Engineer: The target is translation initiation factor IF-1 from Phytoplasma: MEKISIDASVVGTLPGAKFKLELPNKKNIIACISGKIRKNNIHISLGDKVKVEFSSDSKDIGRIVYRYKL
The starting design is an 82-residue minibinder: GEEEEEEEEEEEEERRKVIKLLRMLLNILENDPENSESAMNIMYVILAYRDSRRLRRVERALESRDYERAKRLAREIIRELQ

Backbone model:
Amino acid sequence: MEKISIDASVVGTLPGAKFKLELPNKKNIIACISGKIRKNNIHISLGDKVKVEFSSDSKDIGRIVYRYKL
Amino acid sequence: GEEEEEEEEEEEEERRKVIKLLRMLLNILENDPENSESAMNIMYVILAYRDSRRLRRVERALESRDYERAKRLAREIIRELQ
Repeated sequence: MEKISIDASVVGTLPGAKFKLELPNKKNIIACISGKIRKNNIHISLGDKVKVEFSSDSKDIGRIVYRYKL
Repeated sequence: GEEEEEEEEEEEEERRKVIKLLRMLLNILENDPENSESAMNIMYVILAYRDSRRLRRVERALESRDYERAKRLAREIIRELQ
């Protein structure tokens, strides 16, 4: 399974359950939430730290798969 | 020693991740070039793992929408990293 993940911070919210995220190098990306986040009713808010996943089989812009506590 | 082994493992993992991300970038450019958001996302993630002059040339090609140049440069970098 060829999946790459990186941690990021939520710096903006966008329509359609998309989010603007800041990477460790201060670059911004746009990601959507994963089905698991949606199904478990996990709320993503400004300032949250999240894990973003990129898959070779996906044409998605990146998916938030985990919300870190604290 | 143990510290050198950890550094070598981290550099090897970084190289492997950069190669995988470059292949993901190529897949987007070859099959869905209109998906510029995903291409730029991937490019910014690559630069988070490794920030080099050669990789920034790929970034500039993407920003200029010169996808053939971006693909050529990405393929060259993959070949050299393998």
Where do they meet?

Analyst: Every structure and binding outcome here is computed, not measured. The site is mostly strands, edged by loops. The binder's first helix covers target I4 with K17, K20 and L21, and target F54 through S56 with M24. Its second helix crosses target I6, I29, I30, F54 and I61, with N41 and Y49 hydrogen-bonding to the target's backbone. On its third, E59 forms a salt bridge with target K27.

Engineer: With that binder as the baseline, does N31D+V45M damage the interface?

Analyst: Yes, predicted binding suffers badly. Position 31 has no lasting contact either way. Methionine at 45 meets target I6 and F54 as valine does, but binder I42 loses target F54 while binder Y49 gains target I6. The longer side chain may crowd the interface.

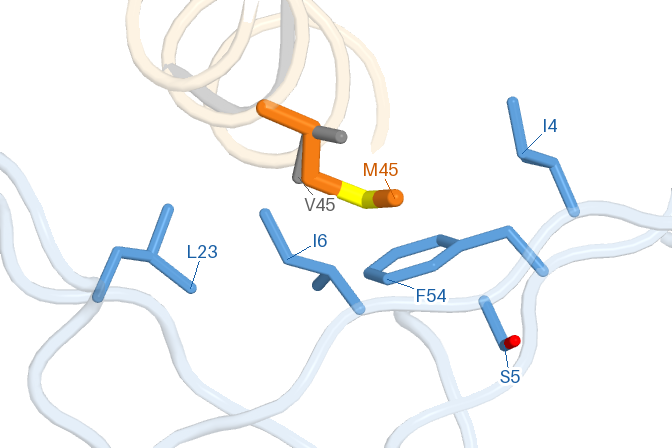
V45M near target I6 and F54, with the old side chain gray, the new one orange and target residues blue. Dashes in these pictures mark polar contacts in a single prediction; the text counts only contacts that most of the models share.

Engineer: Is M24N+Y49I an upgrade?

Analyst: No, more of a predicted sidegrade, so the baseline stays. Asparagine trades methionine's packing for a hydrogen bond to the backbone of target S55. Isoleucine gives up tyrosine's contacts with target I4 and S5, and binder I42 leaves target F54. The contacts don't explain why these losses are tolerated.

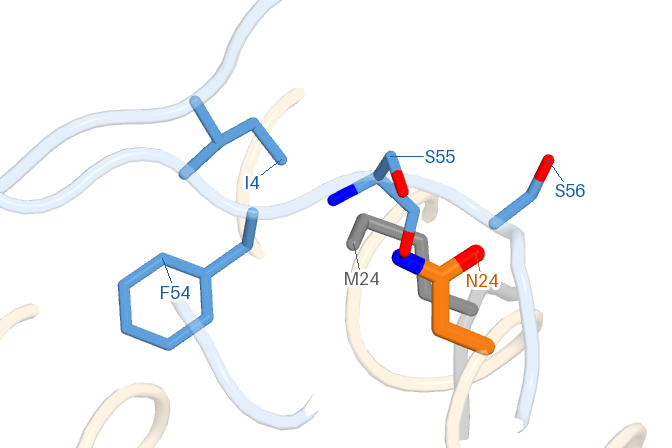
M24N beside target F54, S55 and S56.

Engineer: How would you tag N35D+N41R: better, worse or tie?

Analyst: Far worse, by prediction. Loop position 35 loses only a faint touch on target I61. Arginine at 41 lies against target I29 and I61 but lacks asparagine's hydrogen bonds to the backbone of target I30 and I61. A short amide probably suits that exposed backbone better.

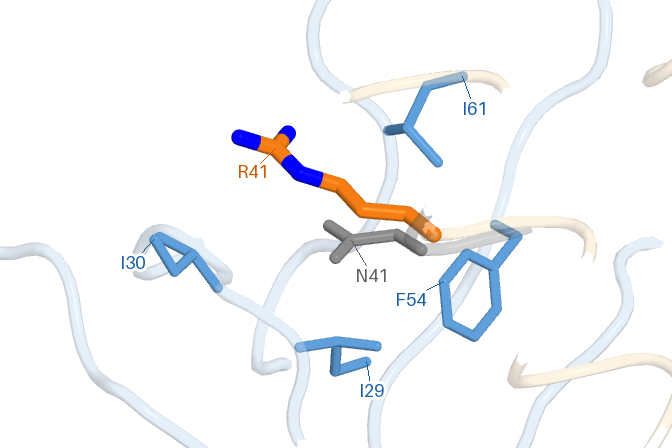
N41R among target I29, I30 and I61.

Engineer: Can you tell me whether V45M+A48I harms binding?

Analyst: Yes, binding likely suffers greatly. Isoleucine at 48 reaches target I6, L23 and N25, where alanine makes little contact, but binder Y49 loses its hydrogen bond to target S5. Two enlarged side chains a turn apart may shift the second helix.

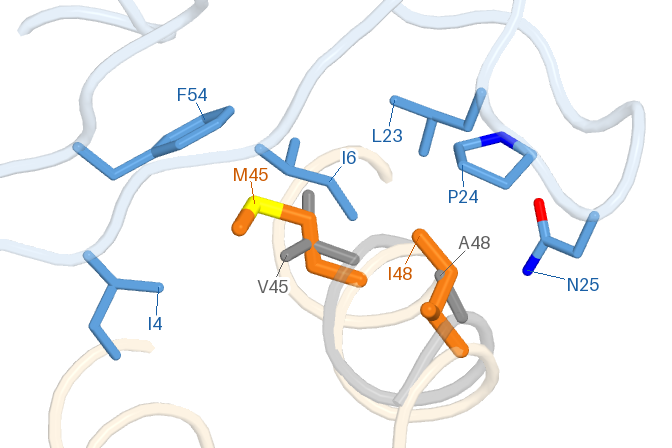
V45M+A48I facing target I6, L23, N25 and F54.

Engineer: Is K20M+M43I an upgrade?

Analyst: Yes, a predicted upgrade, and it becomes the baseline. Lysine at 20 contacts only target I4, whereas methionine spreads across target E2, K3, I4 and S56. Binder I42 loses target F54, and position 43 stays out of contact. A nonpolar cover for target I4 plausibly helps, though neither change is isolated.

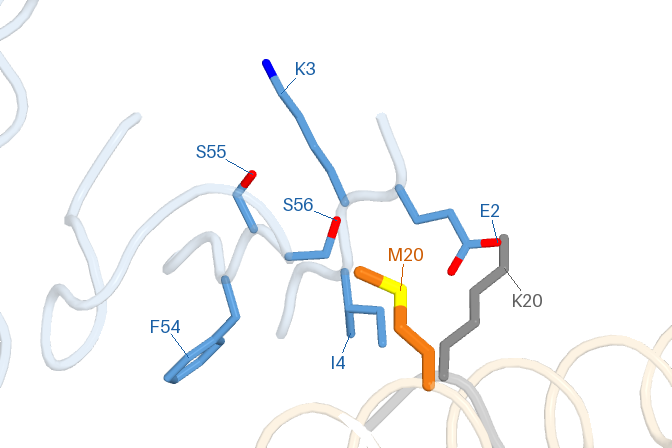
K20M alongside target E2, K3, I4 and S56.

Engineer: Better, worse or tie for M20Y+E59R?

Analyst: Much worse in the prediction. Tyrosine hydrogen-bonds to the backbone of target E2 and S56 and still touches target I4. Arginine at 59, however, replaces the salt bridge with a positive charge beside target K27. Repulsion, the ring's bulk or both could be responsible.

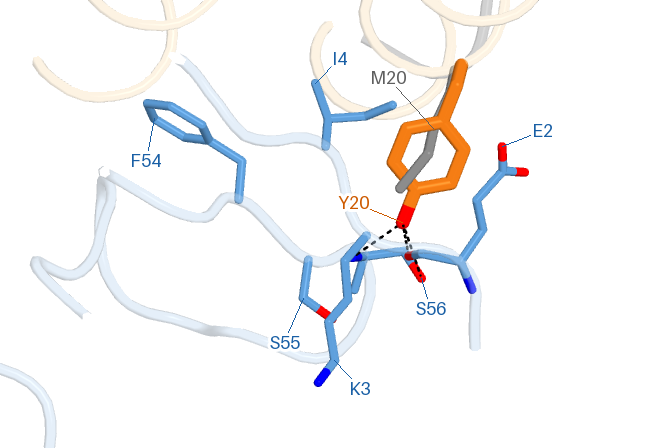
M20Y near target E2, I4 and S56.

Engineer: Does M20I+S38G damage the interface?

Analyst: No, it likely benefits binding, and this mutant is the new baseline. Isoleucine keeps target E2 and I4, glycine drops serine's glancing contacts with target K59 through I61, and binder I42 regains target F54. A compact side chain at 20, or extra room at 38, may let the helices settle better.

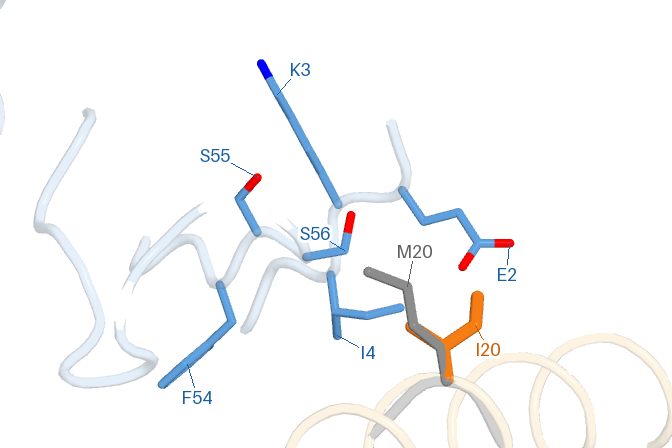
M20I next to target E2 and I4.

Engineer: Is K17W+I20R an upgrade?

Analyst: No, a large predicted downgrade. Tryptophan touches target I4 as lysine does, but arginine at 20 loses that residue and merely grazes target E2. Binder Y49 also loses target I6. This hydrophobic patch may take poorly to charge at 20 or bulk at 17.

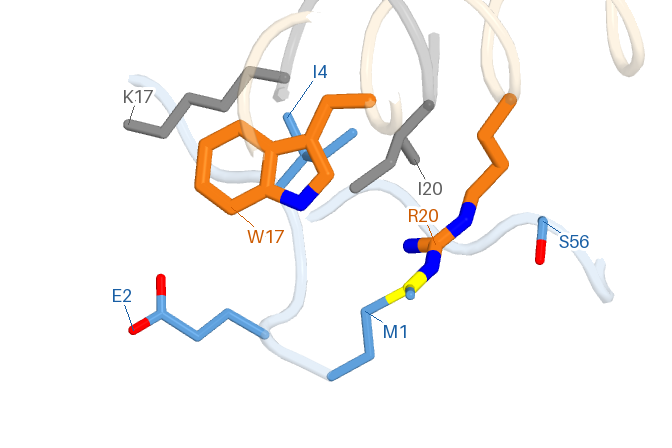
K17W+I20R around target E2 and I4.

Engineer: Which tag fits M24N+Y49G?

Analyst: Worse, by a wide predicted margin. Asparagine again bonds to the backbone of target S55, and binder I42 loses target F54. Glycine removes tyrosine's packing against target I4 and I6 and its bond to target S5. Since M24N is tolerated alongside Y49I, I suspect glycine, which also destabilizes helices, but the baselines differ.

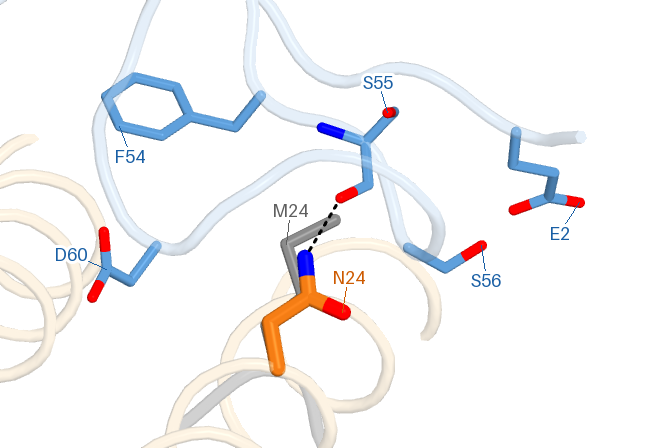
M24N by target F54, S55 and S56.

Engineer: Would E37R+I42N hurt the interface?

Analyst: Yes, binding likely suffers. Arginine at 37 keeps target I30 and adds target I61, while asparagine at 42 loses target F54. A polar side chain beside that aromatic ring is a plausible cost, although the charge reversal may contribute.

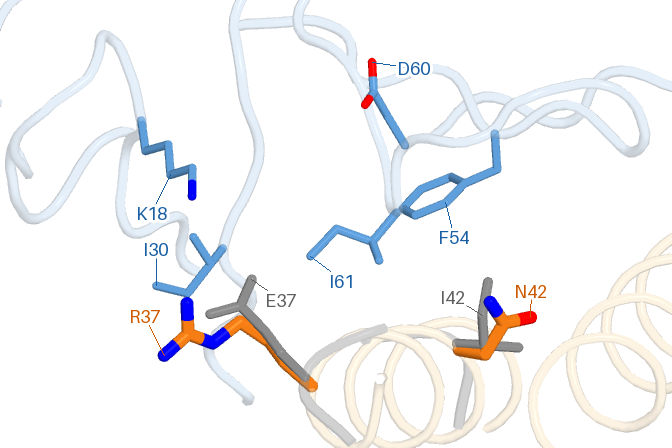
E37R+I42N with target I30, F54 and I61.

Engineer: Is E37Q+A48V an upgrade?

Analyst: Yes, a predicted upgrade, carried forward as the baseline. Glutamine keeps target I30 while shedding a charge. Valine extends alanine's contact with target N25 to target I6, L23 and P24, and binder V45 gains target L23. A modest hydrophobic filler may suit this spot, even though binder R56 now sits near the like-charged target K27. Either change could supply the benefit.

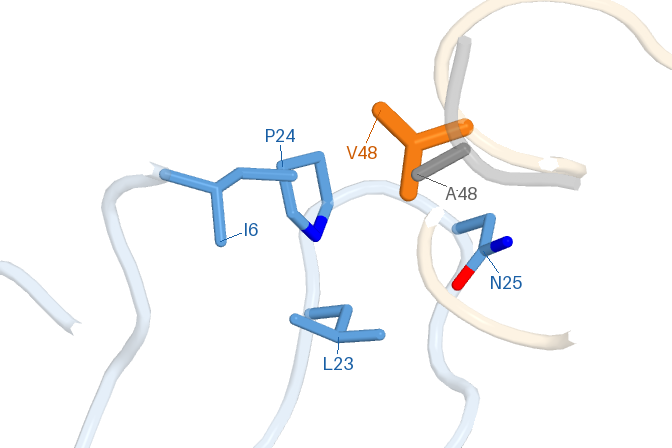
A48V facing target I6, L23, P24 and N25.

Engineer: Better, worse or tie for L21I+V48M?

Analyst: Worse, as modelled. Both new side chains keep their predecessors' partners, but binder V45 loses target L23 and binder Y49 loses its bond to target S5. That bond also disappears in the mutant with isoleucine at 48, suggesting that side chains larger than valine displace their neighbors.

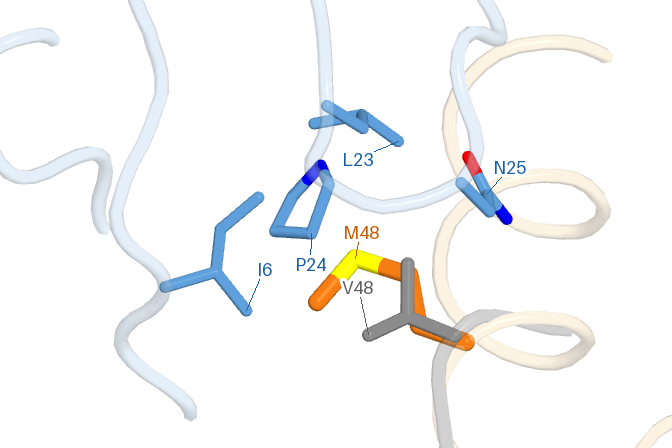
V48M against target I6, L23, P24 and N25.

Engineer: Does I20H+N35R damage binding?

Analyst: Yes, it likely suffers severely. Histidine keeps target E2 and I4 and adds hydrogen bonds to the backbone of target M1 and E2. Arginine at 35 only brushes target D60, and binder V45 loses target L23. As with tyrosine, new bonds may not compensate for placing a ring with a polar group over target I4.

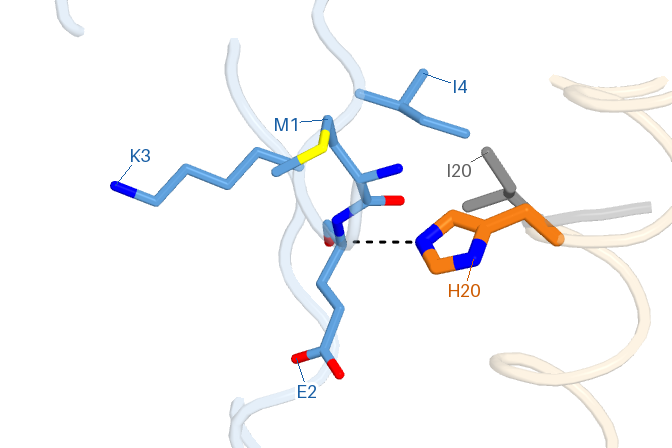
I20H near target M1, E2 and I4.

Engineer: Is E11P+R50H an upgrade?

Analyst: No, a predicted sidegrade, and it isn't kept. Neither position holds a target contact before or after. Proline usually disrupts a helix, but position 11 may be far enough from the binding face to be tolerated.

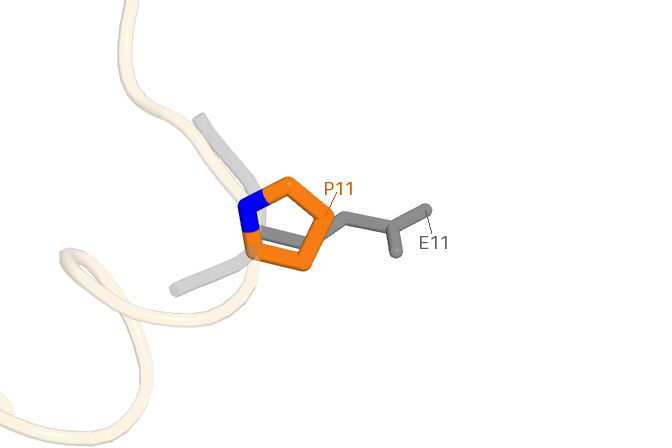
E11P, with no target residue close enough to draw.

Engineer: How would you tag V48A+E59D?

Analyst: A predicted tie, leaving the baseline unchanged. Alanine retains only target N25, and the shorter aspartate loses the salt bridge to target K27. Binder R56 also no longer sits near that lysine, which may offset the losses. This cautions against treating valine or the bridge as essential.

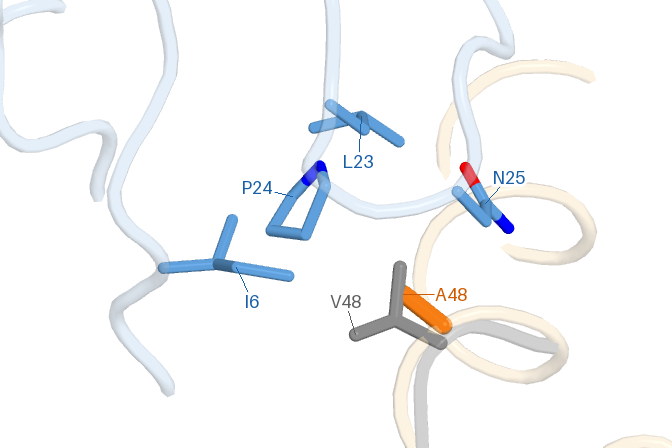
V48A opposite target I6, L23, P24 and N25.

Engineer: Would N27K+N41L harm the interface?

Analyst: Yes, binding likely suffers. Lysine gains a salt bridge with target D57, and leucine nestles among target I29, F54 and I61, but asparagine's backbone bonds vanish. Binder M24, Q37 and V45 also lose contacts. As with arginine at 41, packing seems a poor substitute for those bonds.

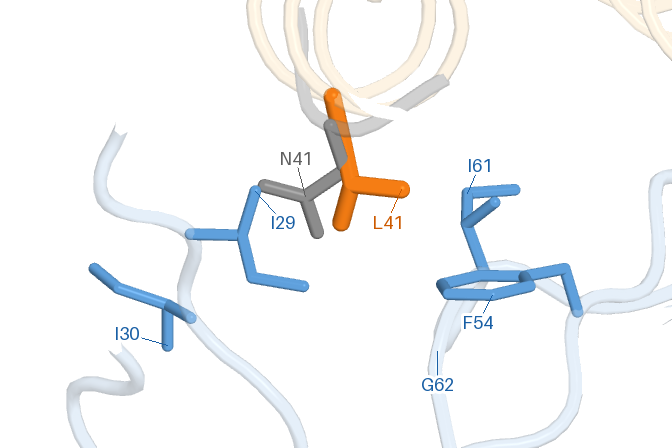
N41L among target I29, I30, F54 and I61.

Engineer: Is E9G+V45A an upgrade?

Analyst: No, the prediction makes it a sidegrade, so the baseline stands. Position 9 is out of contact. Alanine at 45 keeps target F54 but loses target L23, while binder N35 gains a bond to the backbone of target K59. Shrinking position 45 appears easier to accommodate than lengthening it.

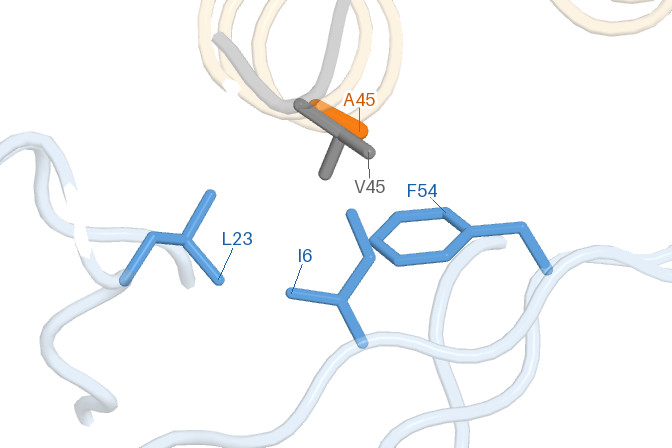
V45A near target I6, L23 and F54.

Engineer: Better, worse or tie for I28L+V45A?

Analyst: A computed tie, also not adopted. Alanine again loses target L23, while leucine at 28 newly reaches target I61 and binder L21 gains target F54. The first helix's added packing may balance the loss, or both may matter little.

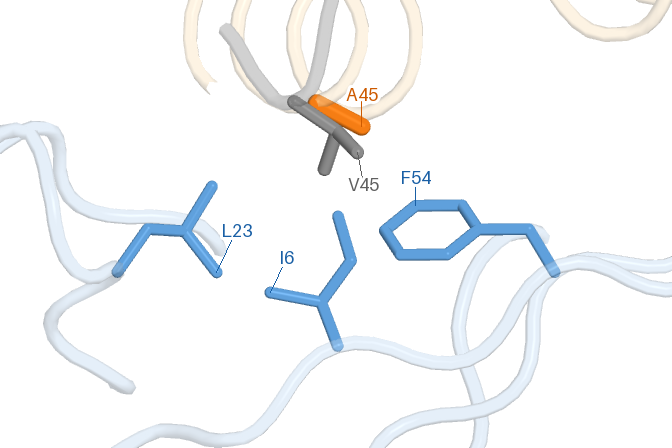
V45A beside target I6, L23 and F54.

Engineer: Does I28E+Q37R damage the interface?

Analyst: Yes, binding likely suffers. Glutamate at 28, replacing a residue with no stable contact, only skims target I61. Arginine keeps target I30 but brings positive charge near target K18. Both mutants with arginine at 37 fare worse, though neither separates it from the loss of a binder isoleucine.

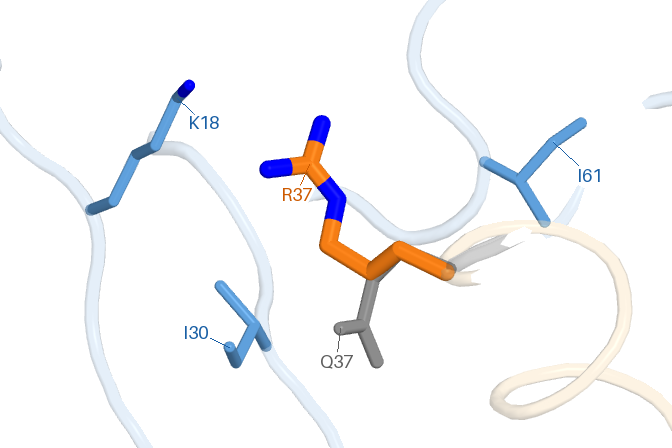
Q37R with target K18, I30 and I61.

Engineer: Which design is best overall?

Analyst: The one carrying K20I+E37Q+S38G+M43I+A48V, predicted to be far better than the start, with a confidently modelled interface: GEEEEEEEEEEEEERRKVIILLRMLLNILENDPENSQGAMNIIYVILVYRDSRRLRRVERALESRDYERAKRLAREIIRELQ

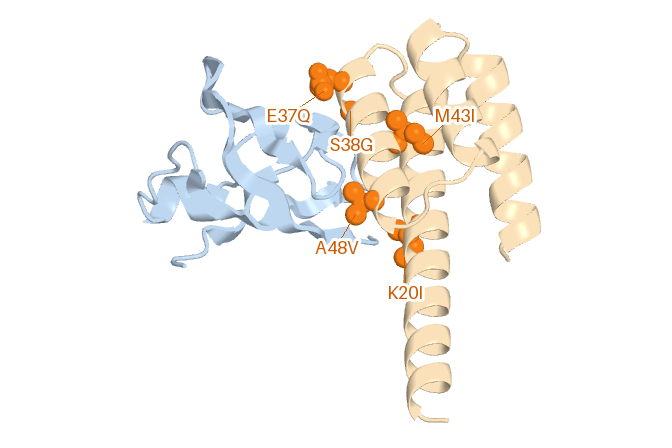
The final complex, with the target pale blue, the binder pale orange and side chains that differ from the start as orange spheres.

Engineer: What does this target want from a binder?

Analyst: The predictions favor moderately sized nonpolar side chains over its hydrophobic strands, together with hydrogen bonds to its backbone. On the binder's first helix, that means isoleucine or methionine at 20 and leucine at 21 over target I4. On the second, it means isoleucine at 42 by target F54, and valine or alanine at 45 and 48, toward target F54 and L23.

They also favor keeping binder N41 bonded to the backbone of target I30 and I61, with neutral glutamine at 37 and glycine at 38 nearby. Binder Y49 covers target I4 and I6, though isoleucine is tolerated there in one mutant. Binder Y44 lies against target K27 and I29 but is never varied.

They disfavor rings or arginine at 20, methionine at 45, side chains larger than valine at 48, asparagine at 42, glycine at 49, and positive charge at 37 or 59, near target K18 and K27. Because every mutant pairs two changes, each preference remains an inference.